# A helical minibinder against a Flavobacteriaceae DUF1018 protein

Target, a DUF1018 domain-containing protein from unclassified Flavobacteriaceae: MKVTKQQIKVIFAVLPAAYRSDKELCADLIQQFTKDWDKTSTTDLSFKQANELIERFGGKAQTYDHWGKFDFKQTSHRLVLSLVNQMQWQTYSQKYRGMIADMQRFSEWLKSDKSPVKKPLQKMNSKEVSKIIVALENMVASK

Starting binder, 68 residues long: RSRRFRELMREVARLARGPGPGTARELLQMLEEIIDLADEEDDEDEEEFYEAFMYIENLAQRLEAASR

Structure prediction before any mutation:
Amino acid sequence: MKVTKQQIKVIFAVLPAAYRSDKELCADLIQQFTKDWDKTSTTDLSFKQANELIERFGGKAQTYDHWGKFDFKQTSHRLVLSLVNQMQWQTYSQKYRGMIADMQRFSEWLKSDKSPVKKPLQKMNSKEVSKIIVALENMVASK
Amino acid sequence: RSRRFRELMREVARLARGPGPGTARELLQMLEEIIDLADEEDDEDEEEFYEAFMYIENLAQRLEAASR
């Protein structure tokens, strides 16, 4: 899971001024947490890495209420995942060196005014999941 | 458990490097194996099975789209 906008705000709130005013010092700090010399921006952090940085500087680790977790044992949830992929809501996975479904983006969509059901996918009954499926099918069809 | 999962993911990687007709179908069949592995009570690796499922499904979808 990738860094959130809220975590980036907290990072810049907890960092000493030297890190905010010196781009090279900040980049050096970030790469220590990404463990990749080529990943030197706060946007390159994972969610976990961002929390490690926040805690290192005395901030509180942030939580994310992920509404997009699916149950791959439920056929209707697997259809939701397929529709997310057909939407091309994708993110790069370093682990697989390839694209995976962007379920964090799906989570944010569920929370938005565009979702017909505003609750976590795993808390939806079958009628509610069907509404999500119809909404996603309509979005895929309009692409 | 972990050994079967690693063998499965090695086969996925092989299929990704040299896809052909029916590769998407093979990948979708492998999703059923991931479900079976998750049912064998490996809660420590649940997130890993979840991520693998997302990757394999996306790869199968892209291969089907490319074949149209």
């Amino acid at each position: 899971m990738k860094v959130t906008k809220q975590q980036i705000k907290v990072i810049f709130a907890v960092l000493p001024a030297a890190y905010r005013s010196d781009k090279e010092l900040c980049a050096d700090l970030i790469q220590q947490f990404t463990k990749d010399w080529d990943k030197t921006s706060t946007t390159d952090l994972s969610f976990k890495q961002a929390n490690e940085l926040i805690e290192r500087f005395g901030g509180k680790a942030q939580t994310y209420d992920h509404w997009g977790k699916f149950d791959f044992k439920q056929t209707s949830h697997r259809l939701v995942l397929s529709l997310v992929n057909q939407m091309q809501w994708q993110t790069y996975s370093q682990k697989y060196r390839g694209m995976i479904a962007d379920m964090q983006r799906f989570s944010e969509w569920l929370k938005s005014d565009k979702s017909p059901v505003k609750k976590p996918l795993q808390k939806m009954n079958s009628k509610e999941v069907s509404k999500i499926i119809v909404a996603l099918e309509n979005m895929v069809a309009s692409k | 458990r972990s050994r079967r999962f690693r063998e499965l993911m090695r086969e996925v990687a092989r299929l990704a490097r040299g896809p052909g007709p029916g590769t998407a179908r093979e990948l979708l069949q492998m999703l059923e194996e991931i479900i079976d592995l998750a049912d064998e009570e490996d809660d420590e690796d649940e997130e890993e099975f979840y991520e693998a499922f997302m990757y394999i499904e996306n790869l199968a979808q892209r291969l089907e789209a490319a074949s149209r």

The site on the target combined a loop bearing Phe70, Phe72 and Lys73, a helix presenting Arg78, Leu81, Ser82 and Asn85, and a stretch of strand and loop containing Lys95, Tyr96 and Ile100. The binder covered it mainly with its third helix, helped by the second. Below, all mutations and all residues numbered under 68 belong to the binder, and the rest to the target.

Every structure and outcome described here was computed from models of the interface, and none was measured.

## The aromatic patches

Round 1 introduced Tyr50→Asn in the third helix and ranked worse than the starting design. The tyrosine had rested against the target's Phe70 and Phe72. Asparagine kept Phe72 and hydrogen-bonded to the Phe70 backbone, but that bond apparently could not replace a broad ring on a nonpolar surface.

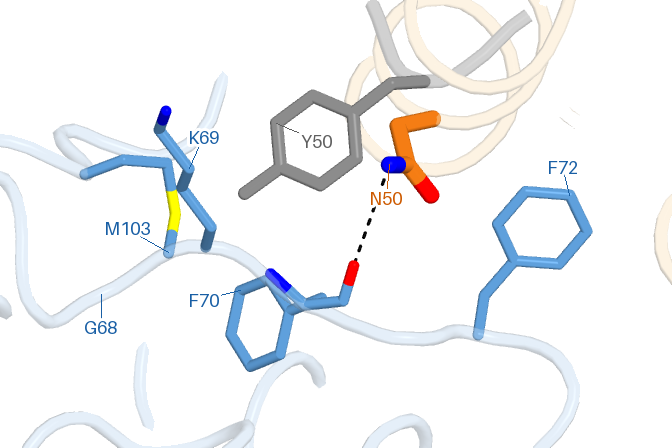
Tyr50→Asn near target Phe70 and Phe72, with the old side chain gray, the new one orange and target residues blue. Dashes in these pictures mark polar contacts in a single prediction; the text counts only contacts that most of the models share.

Round 2 paired Ile35→Met, in the second helix, with Tyr55→Phe, in the third. Predicted binding was greatly reduced. Met35 still touched Phe72 and Arg78, while Phe55 retained Tyr96 and Ile100 and added Gly98. These contacts did not explain the loss, and the round could not separate the two mutations.

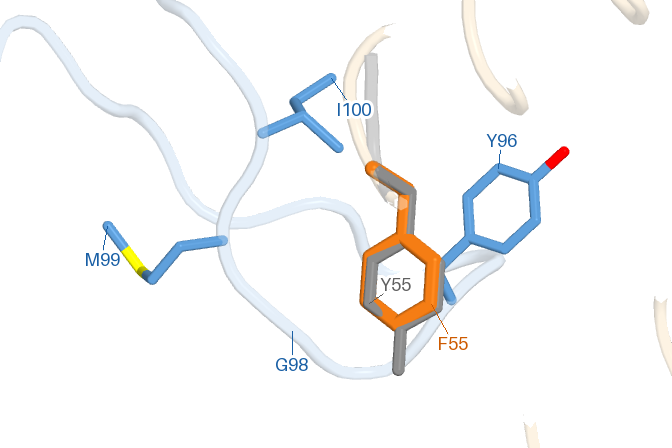
Tyr55→Phe beside target Tyr96, Gly98 and Ile100.

## The target helix and its neighbors

In round 3, Glu57→Phe ranked better and was carried forward. The glutamate had lain against Leu81 and Ser82 without forming a salt bridge. Phenylalanine kept both contacts and reached Arg78. A ring probably suited this spot because it could cover leucine and lie along arginine without burying a charge.

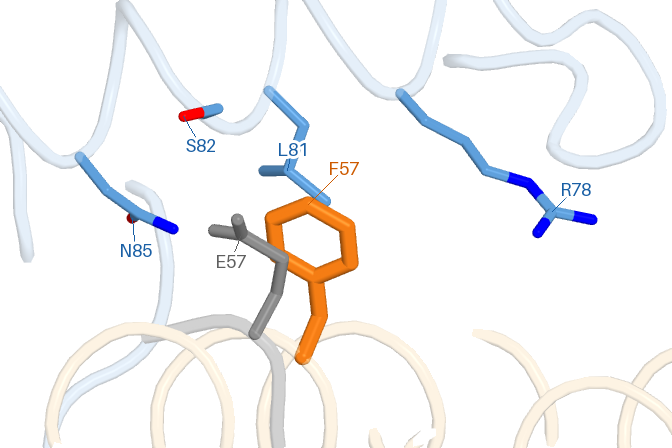
Glu57→Phe against target Arg78, Leu81 and Ser82.

Tyr55→Phe returned alone in round 4 and left predicted binding essentially unchanged, so the tyrosine stayed. The ring remained on Tyr96 and also touched Ile100. The hydroxyl thus seemed dispensable, which cast suspicion on Met35 in round 2, although the background had since changed.

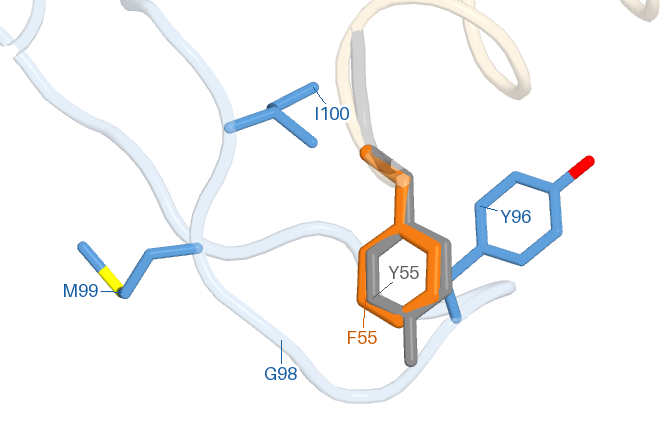
Tyr55→Phe next to target Tyr96 and Ile100.

Round 5 combined Phe53→Gln and Tyr55→Met, and ranked far worse than the best design so far. Gln53 kept Phe72 but lost Arg78. Met55 still met Tyr96, though the binder's Met9 no longer did. Removing two rings plausibly left the target's aromatic residues less well covered, but neither mutation could be blamed alone.

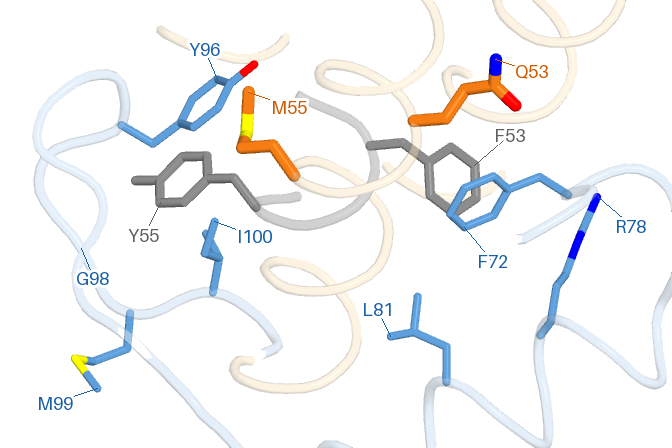
Phe53→Gln and Tyr55→Met with target Phe72, Arg78 and Tyr96.

## The charged rim

With Ile35→Lys and Glu44→Lys in round 6, predicted binding fell sharply. Lys35 preserved the isoleucine's contacts with Phe72 and Lys73 but brought a positive charge close to Arg78. Position 44, in a loop, had no lasting target contact in either form. Repulsion may have contributed, yet neutral methionine at 35 had also accompanied a large loss, suggesting that isoleucine's compact, branched shape mattered too.

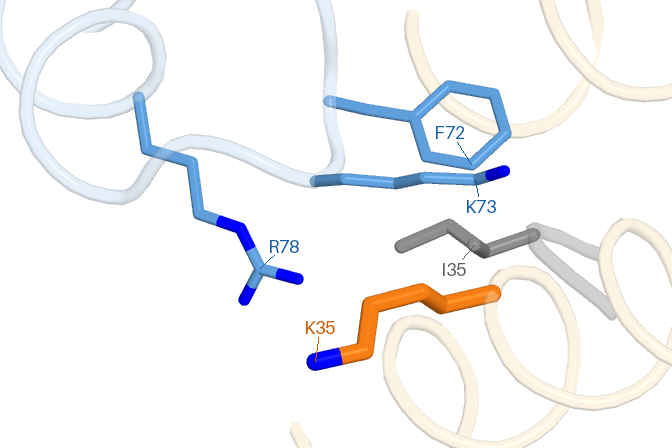
Ile35→Lys among target Phe72, Lys73 and Arg78.

Round 7 placed Glu46→Tyr and Glu48→Tyr early in the third helix. The design ranked about level and was not kept. Glu46 had only grazed Lys69, whereas Tyr46 packed against Asp71 and Phe72 and hydrogen-bonded to the backbone of Phe70 and Phe72. Tyr48 gave up the salt bridge to Lys95, so gains and losses may have canceled.

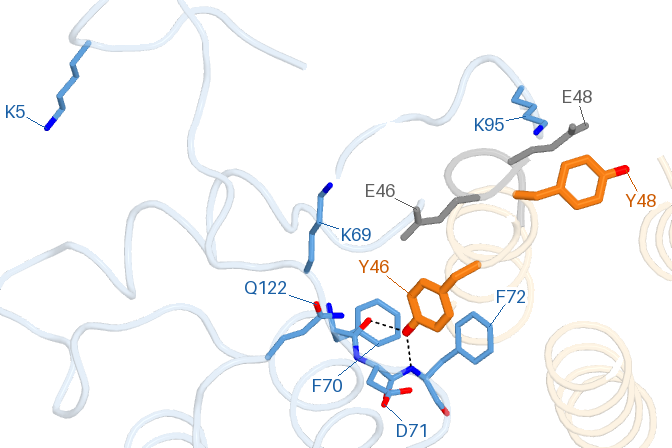
Glu46→Tyr and Glu48→Tyr near target Phe70, Asp71, Phe72 and Lys95.

Glu47→Asp and Phe57→Tyr, in round 8, ranked far worse. Asp47 formed a salt bridge with Lys69 where the glutamate had made no persistent contact. Tyr57 stayed on Leu81 and Ser82 but lost Arg78, and the salt bridge from the binder's Glu32 to that arginine also disappeared. The added hydroxyl may have been poorly accommodated, although it was never tested alone.

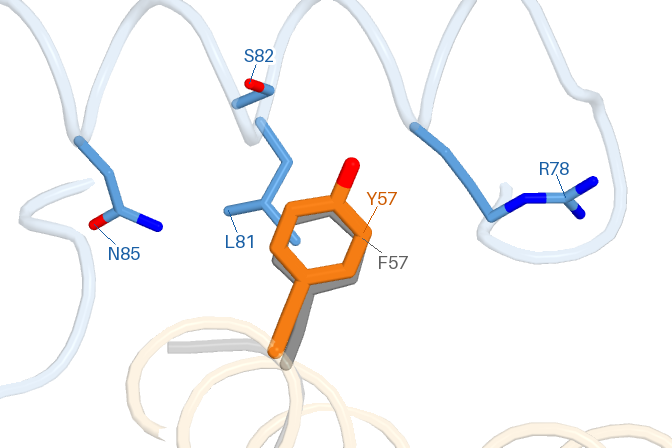
Phe57→Tyr near target Arg78, Leu81 and Ser82.

## The center of the interface

Round 9 brought Phe53→Trp and Asn58→Ala. Predicted binding was improved, and both mutations entered the best design so far. Trp53 retained Phe72 and let go of Arg78, while the binder's Phe57 gained contact with Phe72. Ala58 surrendered the hydrogen bond to Asn85 and only brushed Asn85, Met99 and Ile100. A smaller residue may have let the helix settle more comfortably, but this round did not apportion the gain.

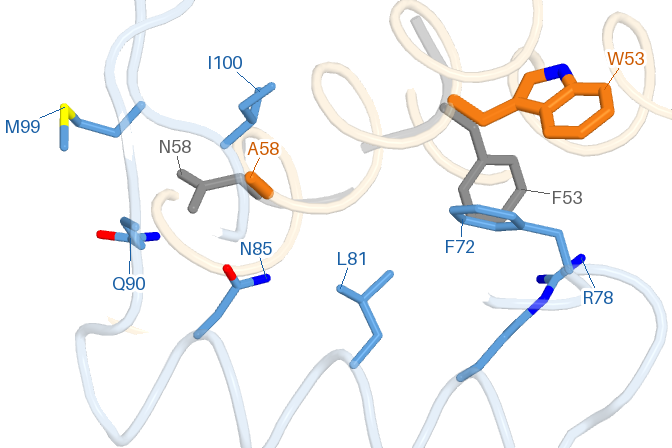
Asn58→Ala and Phe53→Trp with target Phe72, Asn85, Met99 and Ile100.

On this new background, Tyr55→Phe made no appreciable difference to the ranking in round 10 and was set aside. Both rings packed against Tyr96 and Ile100, again implying that the hydroxyl added little.

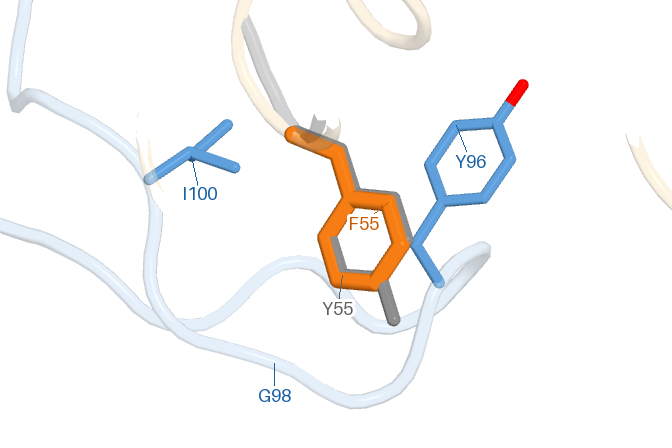
Tyr55→Phe alongside target Tyr96 and Ile100.

Tyr55→Gln, in round 11, greatly reduced predicted binding. Glutamine reached the same two target residues, but the binder's Met54 lost Phe70 and Ile100, and Phe57 lost Phe72. Together with the phenylalanine and methionine variants, this suggested that position 55 needed an aromatic ring, perhaps to steady the surrounding packing.

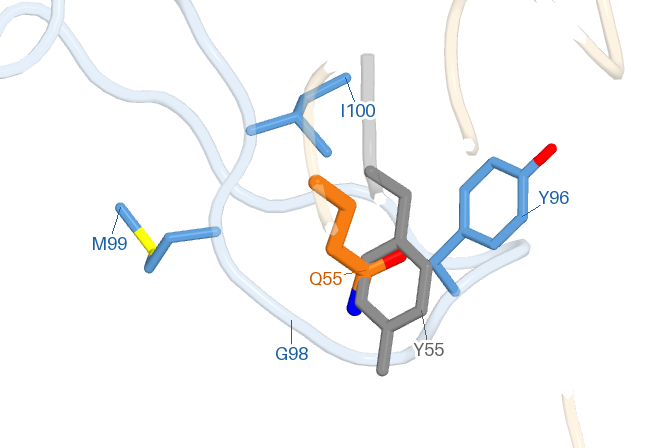
Tyr55→Gln facing target Tyr96 and Ile100.

Round 12 joined Phe49→Leu with Met54→Leu and ranked about the same, so neither was retained. Position 49 had no regular target contact before or after. Leu54 held Phe72, Leu81 and Ile100 but lacked the methionine's reach to Phe70 and Ala101, while the binder's Tyr50 took up contact with Phe70. Either nonpolar side chain seemed adequate in this hydrophobic center.

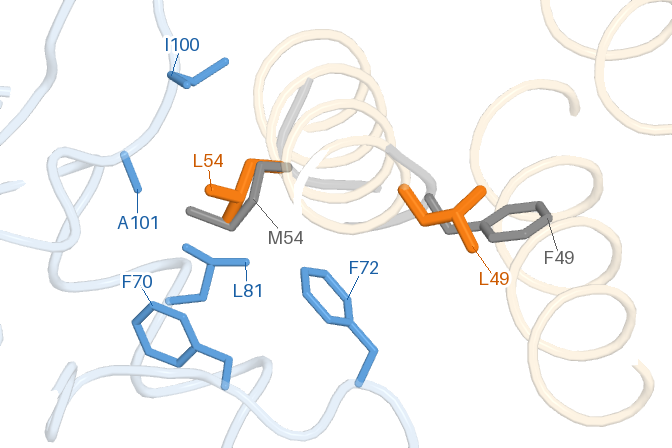
Met54→Leu and Phe49→Leu with target Phe70, Phe72, Leu81 and Ile100.

The pair in round 13, Glu48→Tyr and Ala58→Leu, ranked far worse. Tyr48 replaced the Lys95 salt bridge with simple packing. Leu58 pressed against Leu81, Asn85, Ile100 and Ala101, while Met54 lost Phe70 and Phe72, and Gln61 lost its bond to the Ser82 backbone. Since Tyr48 had been tolerated in round 7, albeit with another partner, crowding at 58 was the likelier cause.

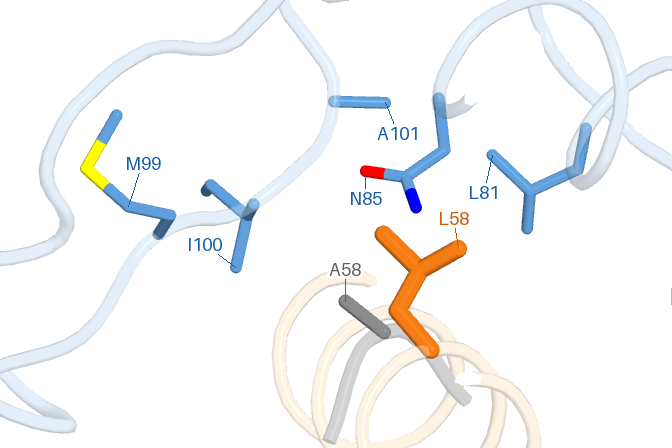
Ala58→Leu among target Leu81, Asn85, Ile100 and Ala101.

## Beside Tyr96 and Phe72

Ala52→Val reduced predicted binding in round 14. Alanine had scarcely touched Tyr96, and valine packed against it. However, the binder's Met9 lost Tyr96, Glu51 lost its hydrogen bond to Ser93, and Phe57 lost Phe72. The extra bulk appeared to disturb more than it added.

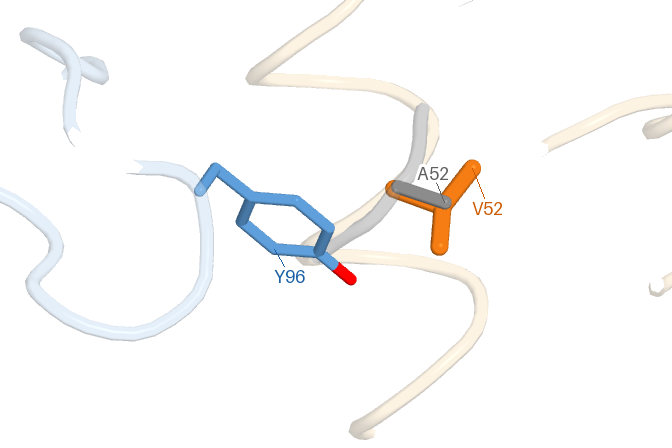
Ala52→Val beside target Tyr96.

In round 15, Ala52→Ile also ranked worse. Isoleucine added packing and a backbone hydrogen bond with Tyr96, but the Glu51–Ser93 bond again vanished, and Met54 lost Phe70 and Leu81. Both valine and isoleucine branch at the β-carbon and favor helices less than alanine does, so size, helix preference or both may have been responsible.

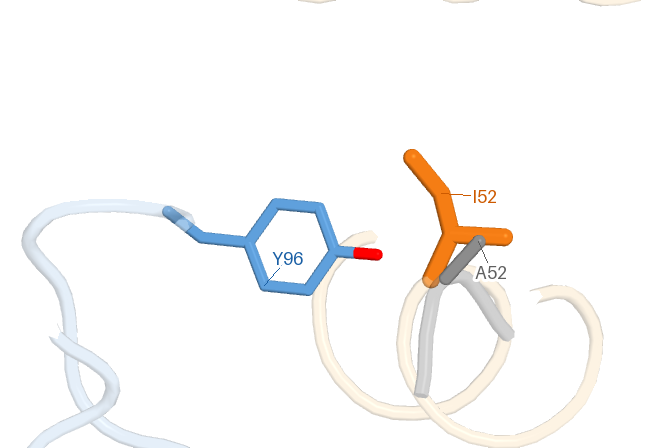
Ala52→Ile beside target Tyr96.

Round 16 made the reversion Trp53→Phe, which left predicted binding about unchanged, and tryptophan stayed. Phenylalanine kept Phe72 and added Arg78 and Leu81, while Phe57 lost Phe72. With the two rings roughly interchangeable, the gain in round 9 could be attributed mainly to Asn58→Ala.

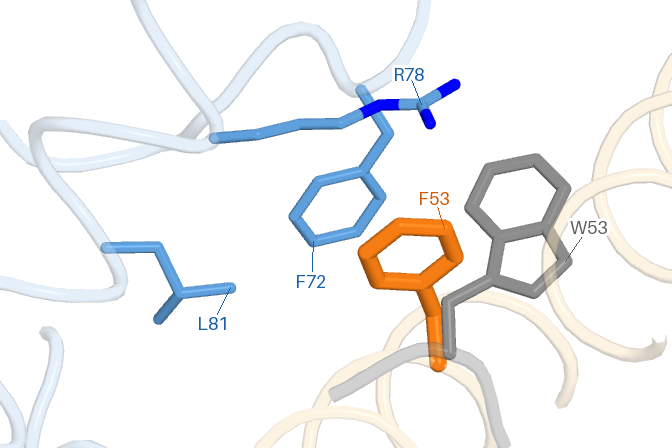
Trp53→Phe near target Phe72, Arg78 and Leu81.

## What the target wants from a binder

The best design overall came from round 9 and carried Phe53→Trp, Glu57→Phe and Asn58→Ala. It ranked far better than the start, and its interface was predicted with confidence.

Final binder: RSRRFRELMREVARLARGPGPGTARELLQMLEEIIDLADEEDDEDEEEFYEAWMYIFALAQRLEAASR

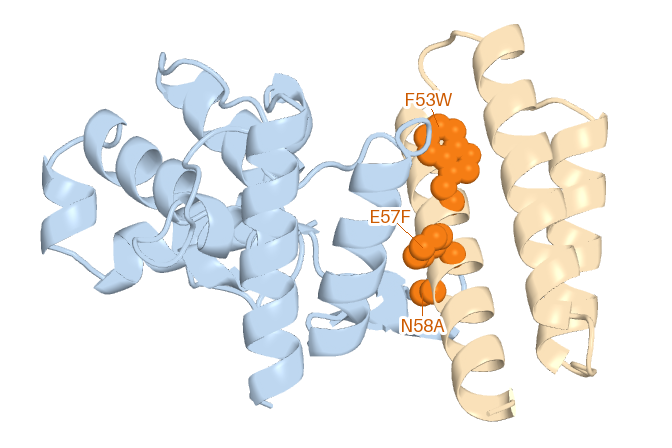
The whole final complex, with the target pale blue, the binder pale orange and side chains that differ from the start as orange spheres.

The predictions favored a largely aromatic face on the binder's third helix: tyrosine at 50 against the Phe70–Phe72 loop, phenylalanine or tryptophan at 53 against Phe72, tyrosine or phenylalanine at 55 against Tyr96 and Ile100, and phenylalanine at 57 across Arg78, Leu81 and Ser82. Methionine or leucine served at 54, alanine was preferred at 52 and 58, and isoleucine remained the safest choice at 35.

Around this core, the final model paired Glu32, Asp39 and Glu48 with the target's Arg78, Lys73 and Lys95, while Glu51 and Gln61 supplied hydrogen bonds. None of these was tested in isolation.

The predictions argued against swapping the rings at 50 and 55 for polar side chains, and against branched bulk at 52. On the weaker evidence of paired mutations, they also disfavored methionine or lysine at 35, glutamine at 53, tyrosine at 57 and leucine at 58. Added contacts were a poor guide when they came at the expense of the neighboring packing.